Side-chain substitutions in an antibody Fv designed against a RelE/ParE family toxin

The target is a type II toxin-antitoxin system RelE/ParE family toxin from Maricaulis.

Target sequence: MKVVRLSSFDRNARKAGVTEGLVADLARRLVEDPTVGDVIKGTGGVRKIRFALPGRGRSGGGRAIYLALVVEETIFLILAYKKASQEDLTAEQKKRIRALVEELKR

Starting Fv, with heavy chain (HC) and light chain (LC) each numbered sequentially: VH: DVQLQESGPGLVKPSQSLSLTCTVTGYSITRDYYWNWIRQFPGNELEWMGYIDYDGDTDYNPSLKSRISITRDTSKNQFFLQLNPVTTEDTATYYCARDLPFIALLAYWGQGTLVTVSA VL: DIKMTQSPSLMSASPGEKVTMTCSASSSINAVYWYQQKPRSSPKPWIYLTNRLASGVPARFSGSGSGTSYSLTISSMEAEDAATYYCQQYSNFQITFGAGTKLEIK

The predicted pose of the binder on its target:
């Protein structure tokens, strides 16, 4: 299994305070079990994976949401964000993700 | 349709500041995407210089970090390149460009503007 | 920082010939992007995510590779394919280009 980090993943992971250690843990889990997380309807198979963020003086500092897609032998890491900063994907976001998925599966 | 257009002085003296404007039409620079500066040297080598994103955050090429600043004026839908100080080695064609959603493909480029650094 | 080395720097091909040019990374990367540039024009996206053709790119073009070694192939050279081709990588918030391969028609 090859892991490909899209630029959107890296940039949004940094904004969400997601460390390289957390990304390594996410990647390891996905390599071991590509069915981790829930499929987001309307995206062509993108999975939503939830992680607790470490934090000081708070219960885990909130939760991070990761969007990933598995195509054949490749895991694409698409996006990362804090749950509090984004609740659900909008119709526009789903359309953009669906277009990306079609290109990745081509 | 998104369009990008570079503008600014074509001639700059060594040790001075290079300042360029990218004017964006057809899409708001605060809505999405990463708004990049790239330059092409007389030998045709390309160098990514940096970007300003839709939130106003920046990342720069480490080789330029001490000399570069990328800023924006959201009311005019423009973003700017400042490189200070310049030498003759900064003579290049300067492009602004926008990426695609999710991936670091520079899909939309301006026409480019030549900046010559000469005494 | 990752250095991208393109080879050859200059090549010629007759109409109908198969053309292959290479792009090497100083350390392992997950994907490469290719741009075509003609004189007095800005670069155009050509191939993305290693092997996917950008919109409008003729099917005679293909991309391949993994790790540190990537290539762009033209199955049958056409006169309009004469141009300079640049490879690009993205990793760790940085974009790096190769120095280009100039392809001429014989």
């Amino acid at each position: 299994m090859k892991v490909v980090r899209l630029s959107s993943f890296d940039r949004n992971a940094r904004k969400a305070g997601v460390t390289e250690g957390l990304v390594a843990d996410l990647a390891r889990r996905l390599v071991e079990d590509p069915t981790v997380g829930d499929v987001i309807k309307g995206t062509g198979g993108v999975r939503k994976i939830r992680f607790a963020l470490p934090g000081r003086g708070r219960s885990g500092g909130g939760r991070a949401i990761y969007l990933a897609l598995v195509v054949e032998e490749t895991i694409f890491l698409i996006l990362a964000y804090k749950k509090a900063s984004q609740e659900d994907l909008t119709a526009e976001q789903k359309k953009r993700i669906r277009a990306l998925v079609e290109e990745l599966k081509r | 349709d998104v369009q990008l257009q570079e503008s600014g002085p074509g001639l700059v003296k060594p040790s001075q500041s290079l300042s360029l404007t990218c004017t964006v039409t057809g899409y708001s620079i605060t809505r999405d995407y990463y708004w990049n500066w790239i330059r092409q040297f007389p030998g045709n080598e390309l160098e990514w210089m940096g970007y300003i994103d839709y939130d106003g955050d920046t990342d720069y090429n480490p080789s330029l970090k001490s000399r570069i600043s990328i800023t924006r004026d959201t009311s005019k839908n423009q973003f700017f390149l400042q490189l200070n100080p310049v030498t003759t080695e900064d003579t290049a064609t300067y492009y602004c460009a926008r990426d695609l959603p999710f991936i670091a493909l520079l899909a939309y480029w301006g026409q480019g503007t030549l900046v010559t650094v000469s005494a | 920082d990752i250095k991208m080395t393109q080879s050859p720097s200059l090549m010629s091909a007759s109409p109908g010939e198969k053309v292959t040019m290479t792009c090497s990374a100083s350390s392992s990367i997950n994907a490469v992007y290719w741009y075509q540039q003609k004189p007095r024009s800005s670069p155009k996206p050509w191939i993305y995510l290693t092997n996917r053709l950008a919109s409008g790119v003729p099917a005679r073009f293909s991309g391949s590779g993994s790790g540190t070694s990537y290539s762009l192939t033209i199955s049958s050279m056409e006169a309009e394919d004469a141009a300079t081709y640049y490879c690009q990588q993205y990793s760790n918030f940085q974009i790096t280009f190769g120095a280009g391969t100039k392809l001429e028609i014989k």

All structures and effects described here are computational predictions, and none has been confirmed by experiment.

The first variant carries HC D59Y in CDR-H2, where the aspartate forms a salt bridge with target Arg14. Predicted binding is essentially unchanged, and the starting design remains the current lead. The tyrosine lies against Arg14, so ring packing may make up for the lost charge pair.

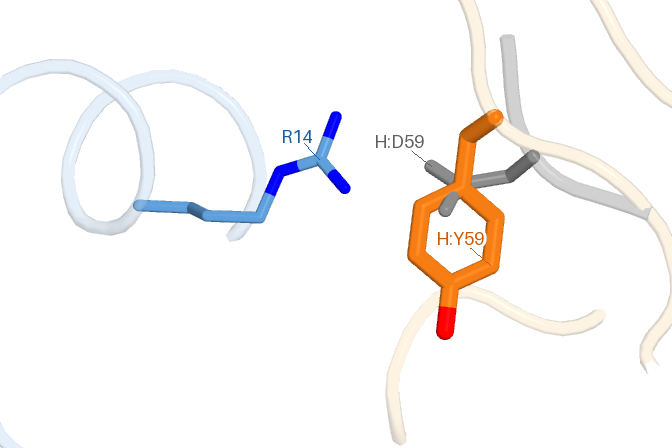
HC D59Y beside target Arg14, with the old side chain in gray, the new one in orange and target residues in blue. These views use one predicted model apiece and draw its polar contacts as dashes; only those that persist from model to model count as bonds in the text.

HC Y54Q in CDR-H2 is paired with LC Y90R in CDR-L3. HC Tyr54 only grazes target Asn12 and Lys15, whereas LC Tyr90 rests on target Ser7 and Asp10 and hydrogen bonds to the latter. This variant is a poorer predicted binder and is set aside. The glutamine finds no lasting partner, and the arginine reaches Ser7 but not Asp10. Hydrogen bonds to target Lys2, Ser7 and Arg96 disappear elsewhere. The LC change is the likelier cause, since it removes more contact.

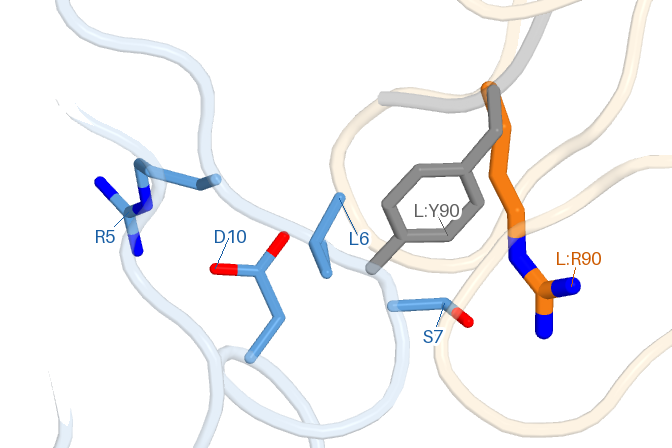
LC Y90R with target Arg5, Leu6, Ser7 and Asp10.

The next variant combines LC R52W with LC Y90T. In CDR-L2, Arg52 packs against target Leu104 and hydrogen bonds to the backbone of Glu103 and Leu104, while LC Tyr90 holds Ser7 and Asp10. The pair is predicted to destabilize the complex severely and is discarded. Tryptophan covers target Phe76 and Leu104 without those hydrogen bonds, and the short threonine scarcely reaches Ser7. Losing polar anchors at two sites probably outweighs the added hydrophobic contact.

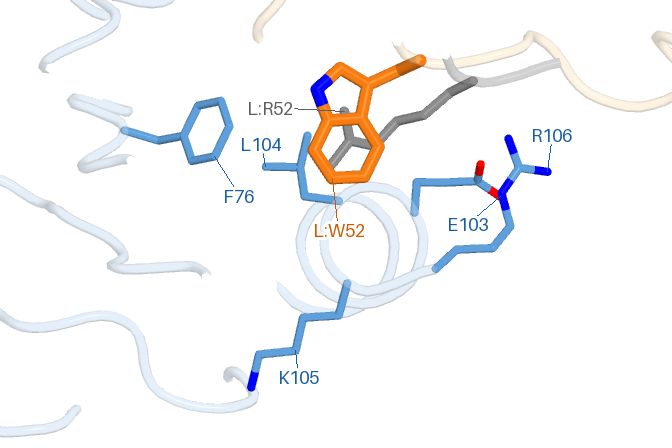
LC R52W with target Phe76, Glu103, Leu104, Lys105 and Arg106.

HC Y54N alone replaces the tyrosine that brushes target Asn12 and Lys15. Predicted stability hardly moves, and the current lead stands. Asparagine makes no persistent contact, which suggests that this ring contributes little.

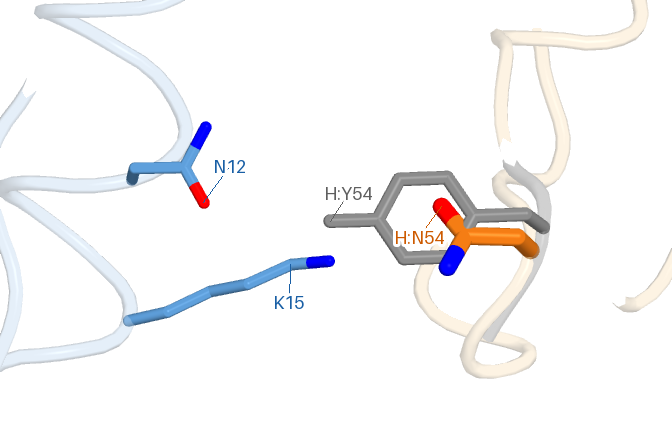
HC Y54N near target Asn12 and Lys15.

HC R31S and HC D55E each alter a salt bridge. Arg31 in CDR-H1 pairs with target Glu92 but lies near the like-charged Arg96, and Asp55 in CDR-H2 pairs with target Lys15. The variant is neither a better nor a poorer predicted binder and is not retained. Glutamate preserves the Lys15 bridge, while serine leaves the interface. Removing an attraction and a repulsion together may roughly cancel.

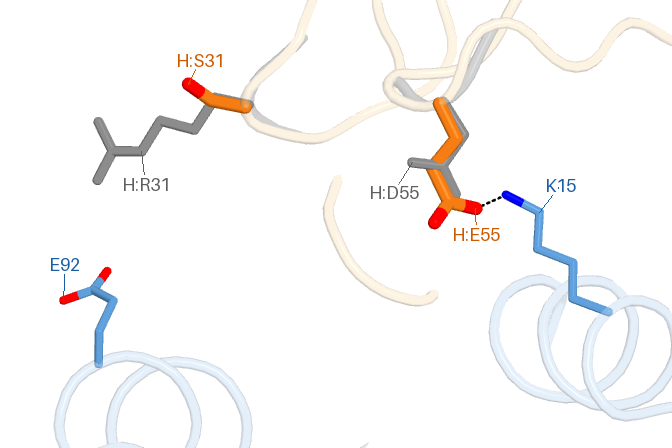
HC D55E and HC R31S with target Lys15 and Glu92.

Another variant introduces HC Y34W in CDR-H1 and HC A104E in CDR-H3. Tyr34 lies against target Arg11, and the backbone of Ala104 hydrogen bonds to target Ser7. Together the substitutions are predicted to destabilize the complex, so neither is kept. Both new side chains press on Ser7, with the glutamate hydrogen bonding to it, and HC Phe102 loses its main-chain pairing with that serine. The added bulk may push CDR-H3 out of position.

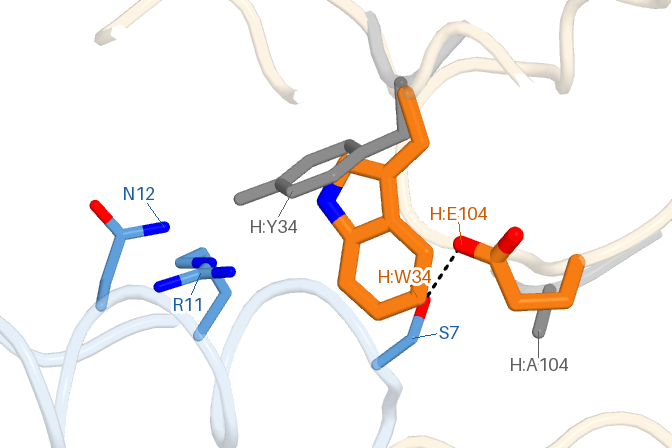
HC Y34W and HC A104E with target Ser7, Arg11 and Asn12.

HC P101E replaces a CDR-H3 proline that has no consistent contact with the target. The result is a better predicted binder, which becomes the current lead. Glu101 packs against target Arg96 and forms a salt bridge with it, while HC Tyr27 and Tyr33 give up their hydrogen bonds to that arginine. A side chain that engages Arg96 directly from CDR-H3 appears to be worth more than those bonds.

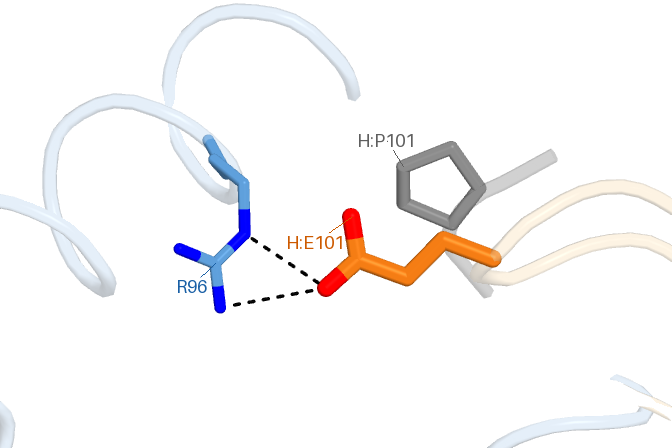
HC P101E beside target Arg96.

On this background, LC Y90R is tested alone, again removing the tyrosine that contacts target Ser7 and Asp10. It is a much poorer predicted binder and is dropped. Arginine touches Ser7 but forms no salt bridge with Asp10, despite their opposite charges. A flexible chain seems a poor replacement for the flat ring, and the basic target residues nearby may add to the penalty.

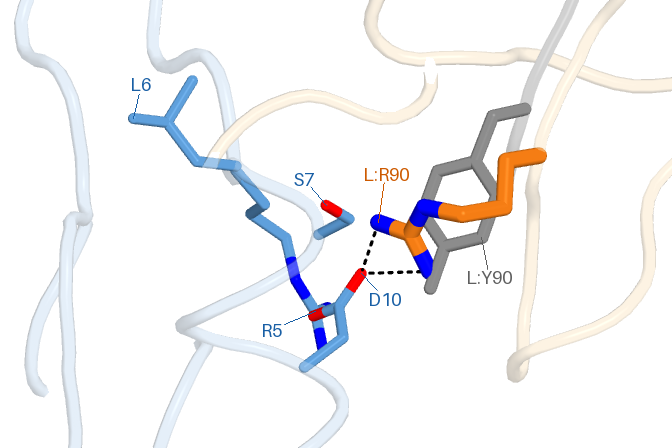
LC Y90R with target Arg5, Leu6, Ser7 and Asp10.

LC F93Y adds a hydroxyl to the CDR-L3 phenylalanine that lies across target Asp10, Arg11 and Arg14. No appreciable change in binding is predicted, so the current lead keeps phenylalanine. Tyrosine retains Asp10 and Arg14, loses Arg11 and gains no hydrogen bond, suggesting that the hydroxyl is merely tolerated.

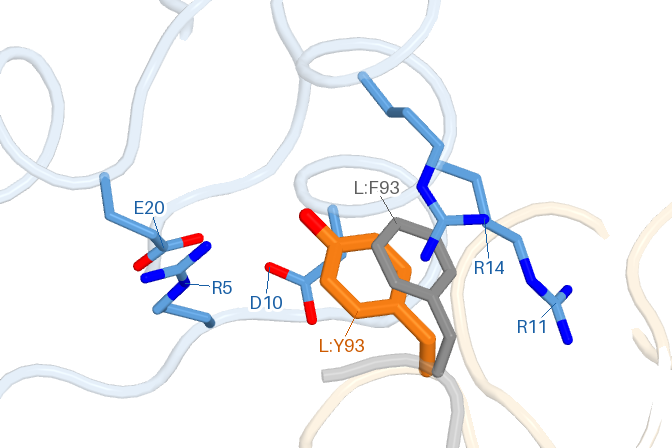
LC F93Y with target Arg5, Asp10, Arg11, Arg14 and Glu20.

HC Y33K accompanies LC Y90E. In the current lead, HC Tyr33 of CDR-H1 no longer engages the target, while LC Tyr90 still contacts Ser7 and Asp10. Predicted to destabilize the complex, this combination is not carried forward. The lysine also stays clear of the target. The glutamate packs on Ser7 but brings its negative charge close to Asp10, so repulsion plausibly compounds the loss of the ring.

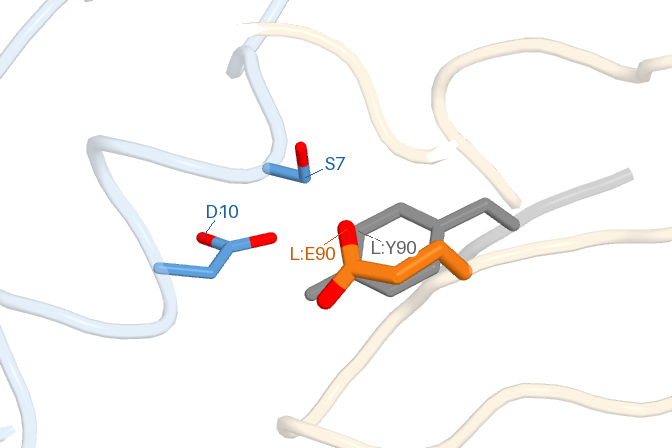
LC Y90E with target Ser7 and Asp10.

LC Y90Q puts a neutral amide in place of the same tyrosine at target Ser7 and Asp10. The variant is a poorer predicted binder, and the current lead is unchanged. Glutamine packs on Ser7 and hydrogen bonds to the backbone of target Arg5 and Ser7, but it leaves Asp10, and LC Phe93 slips off Arg11. Since basic, acidic and neutral replacements all fall short, the aromatic shape probably matters more than charge.

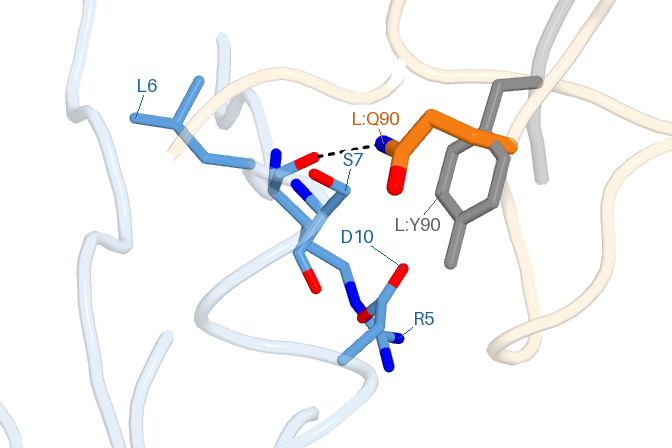
LC Y90Q with target Arg5, Leu6, Ser7 and Asp10.

HC L100R in CDR-H3 is combined with LC N30E in CDR-L1. The leucine has no regular target partner, and the asparagine rests on Val4 in a target strand. These substitutions are predicted to stabilize the complex, and both enter the current lead. HC Arg100 forms a salt bridge with target Glu103. LC Glu30 keeps Val4, extends onto Arg5 and hydrogen bonds to its backbone, and LC Leu49 now meets target Leu6. Either substitution could explain the gain, as each adds a polar interaction without displacing an established contact.

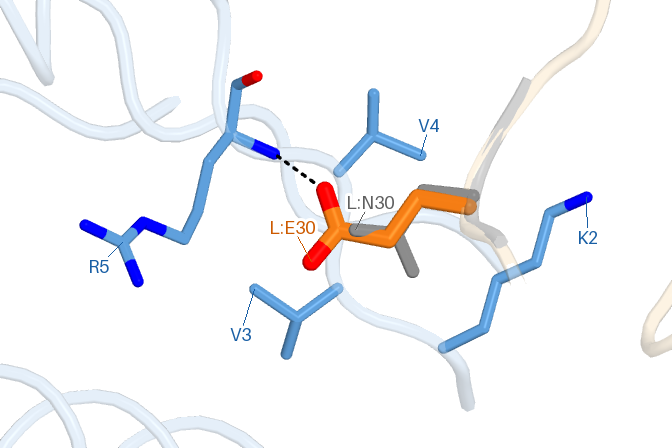
LC N30E with target Lys2, Val3, Val4 and Arg5.

HC D32Q neutralizes a CDR-H1 aspartate that pairs with target Arg11 in the current lead, having paired with Arg96 at the start. The predicted effect is negligible, and aspartate is retained. Glutamine makes only a glancing contact with Arg96. The lost bridge may be dispensable because other binder residues also engage Arg11.

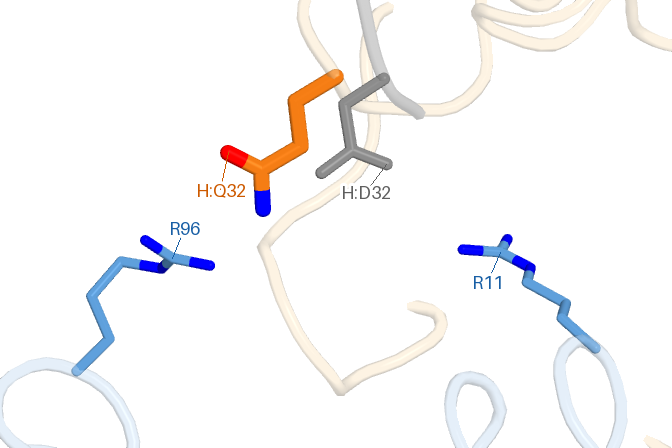
HC D32Q with target Arg11 and Arg96.

A further variant joins HC E101Y to LC F93S, replacing the glutamate bridged to target Arg96 and the ring covering Asp10, Arg11 and Arg14. It is a comparable predicted binder and does not displace the current lead. Tyrosine still packs against Arg96, and serine hydrogen bonds to Arg14. HC Tyr27 regains its bond to Arg96 and HC Arg31 its bridge to Glu92, while HC Tyr51 and Asp59 release Arg14. These exchanges may balance, which would mean that Arg96 can be engaged without a charge at HC position 101.

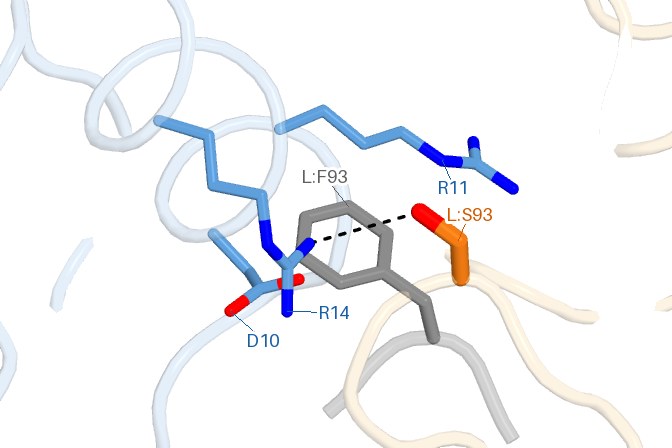
LC F93S with target Asp10, Arg11 and Arg14.

HC Y51E in CDR-H2 is introduced with HC F102W in CDR-H3. Tyr51 now hydrogen bonds to target Arg14. Phe102 packs against target Ser8, Ile78, Arg96, Ile97 and Leu100, with its backbone bonded to Ser7 and Ser8. This variant is a better predicted binder and takes over as the current lead. Glu51 forms a salt bridge with target Arg11, and Trp102 preserves the backbone bonds and all the packing except that on Ser8. LC Glu30 gains a salt bridge to Arg5, and LC Tyr90 trades Asp10 for a hydrogen bond to Arg11. The new charge pairs and a larger ring in the mostly hydrophobic pocket may both help, but their shares cannot be separated.

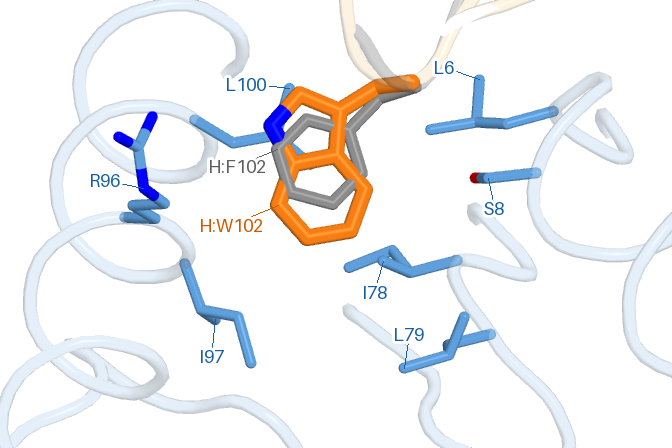
HC F102W with target Leu6, Ser8, Ile78, Leu79, Arg96, Ile97 and Leu100.

This design is the best overall, carrying HC Y51E, L100R, P101E and F102W together with LC N30E. It is a far better predicted binder than the starting Fv, and its interface is modelled with confidence.

Final sequence: VH: DVQLQESGPGLVKPSQSLSLTCTVTGYSITRDYYWNWIRQFPGNELEWMGEIDYDGDTDYNPSLKSRISITRDTSKNQFFLQLNPVTTEDTATYYCARDREWIALLAYWGQGTLVTVSA VL: DIKMTQSPSLMSASPGEKVTMTCSASSSIEAVYWYQQKPRSSPKPWIYLTNRLASGVPARFSGSGSGTSYSLTISSMEAEDAATYYCQQYSNFQITFGAGTKLEIK

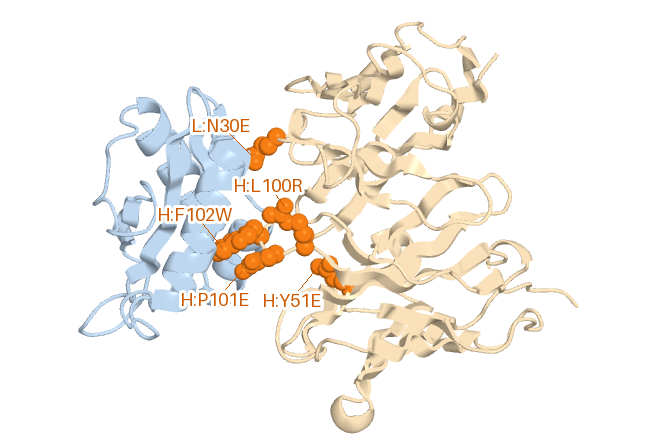
The whole final complex, with the target in pale blue, the binder in pale orange and side chains that differ from the start as orange spheres.

Against this target, the predictions favor a large aromatic residue at HC 102, seated against target Ile78, Arg96, Ile97 and Leu100, with the CDR-H3 backbone bonded to Ser7 and Ser8. Around it they favor complementary charges. Acidic residues at HC 51 and 99 meet Arg11, those at HC 53, 55 and 57 meet Lys15, and glutamates at HC 101 and LC 30 reach Arg96 and Arg5. Arginine at HC 100 pairs with Glu103, and arginine at LC 52 holds the backbone of Glu103 and Leu104. Tyrosine is preferred at LC 90, beside Ser7, whereas HC 31, 32, 54 and 59 and LC 93 appear more permissive.

The clearest change to avoid is replacing LC Tyr90 with a charged or smaller polar residue. Adding bulk near Ser7 at HC 34 and 104, or trading the hydrogen bonds of LC Arg52 for hydrophobic packing, also appears unfavorable, although that evidence comes only from paired substitutions.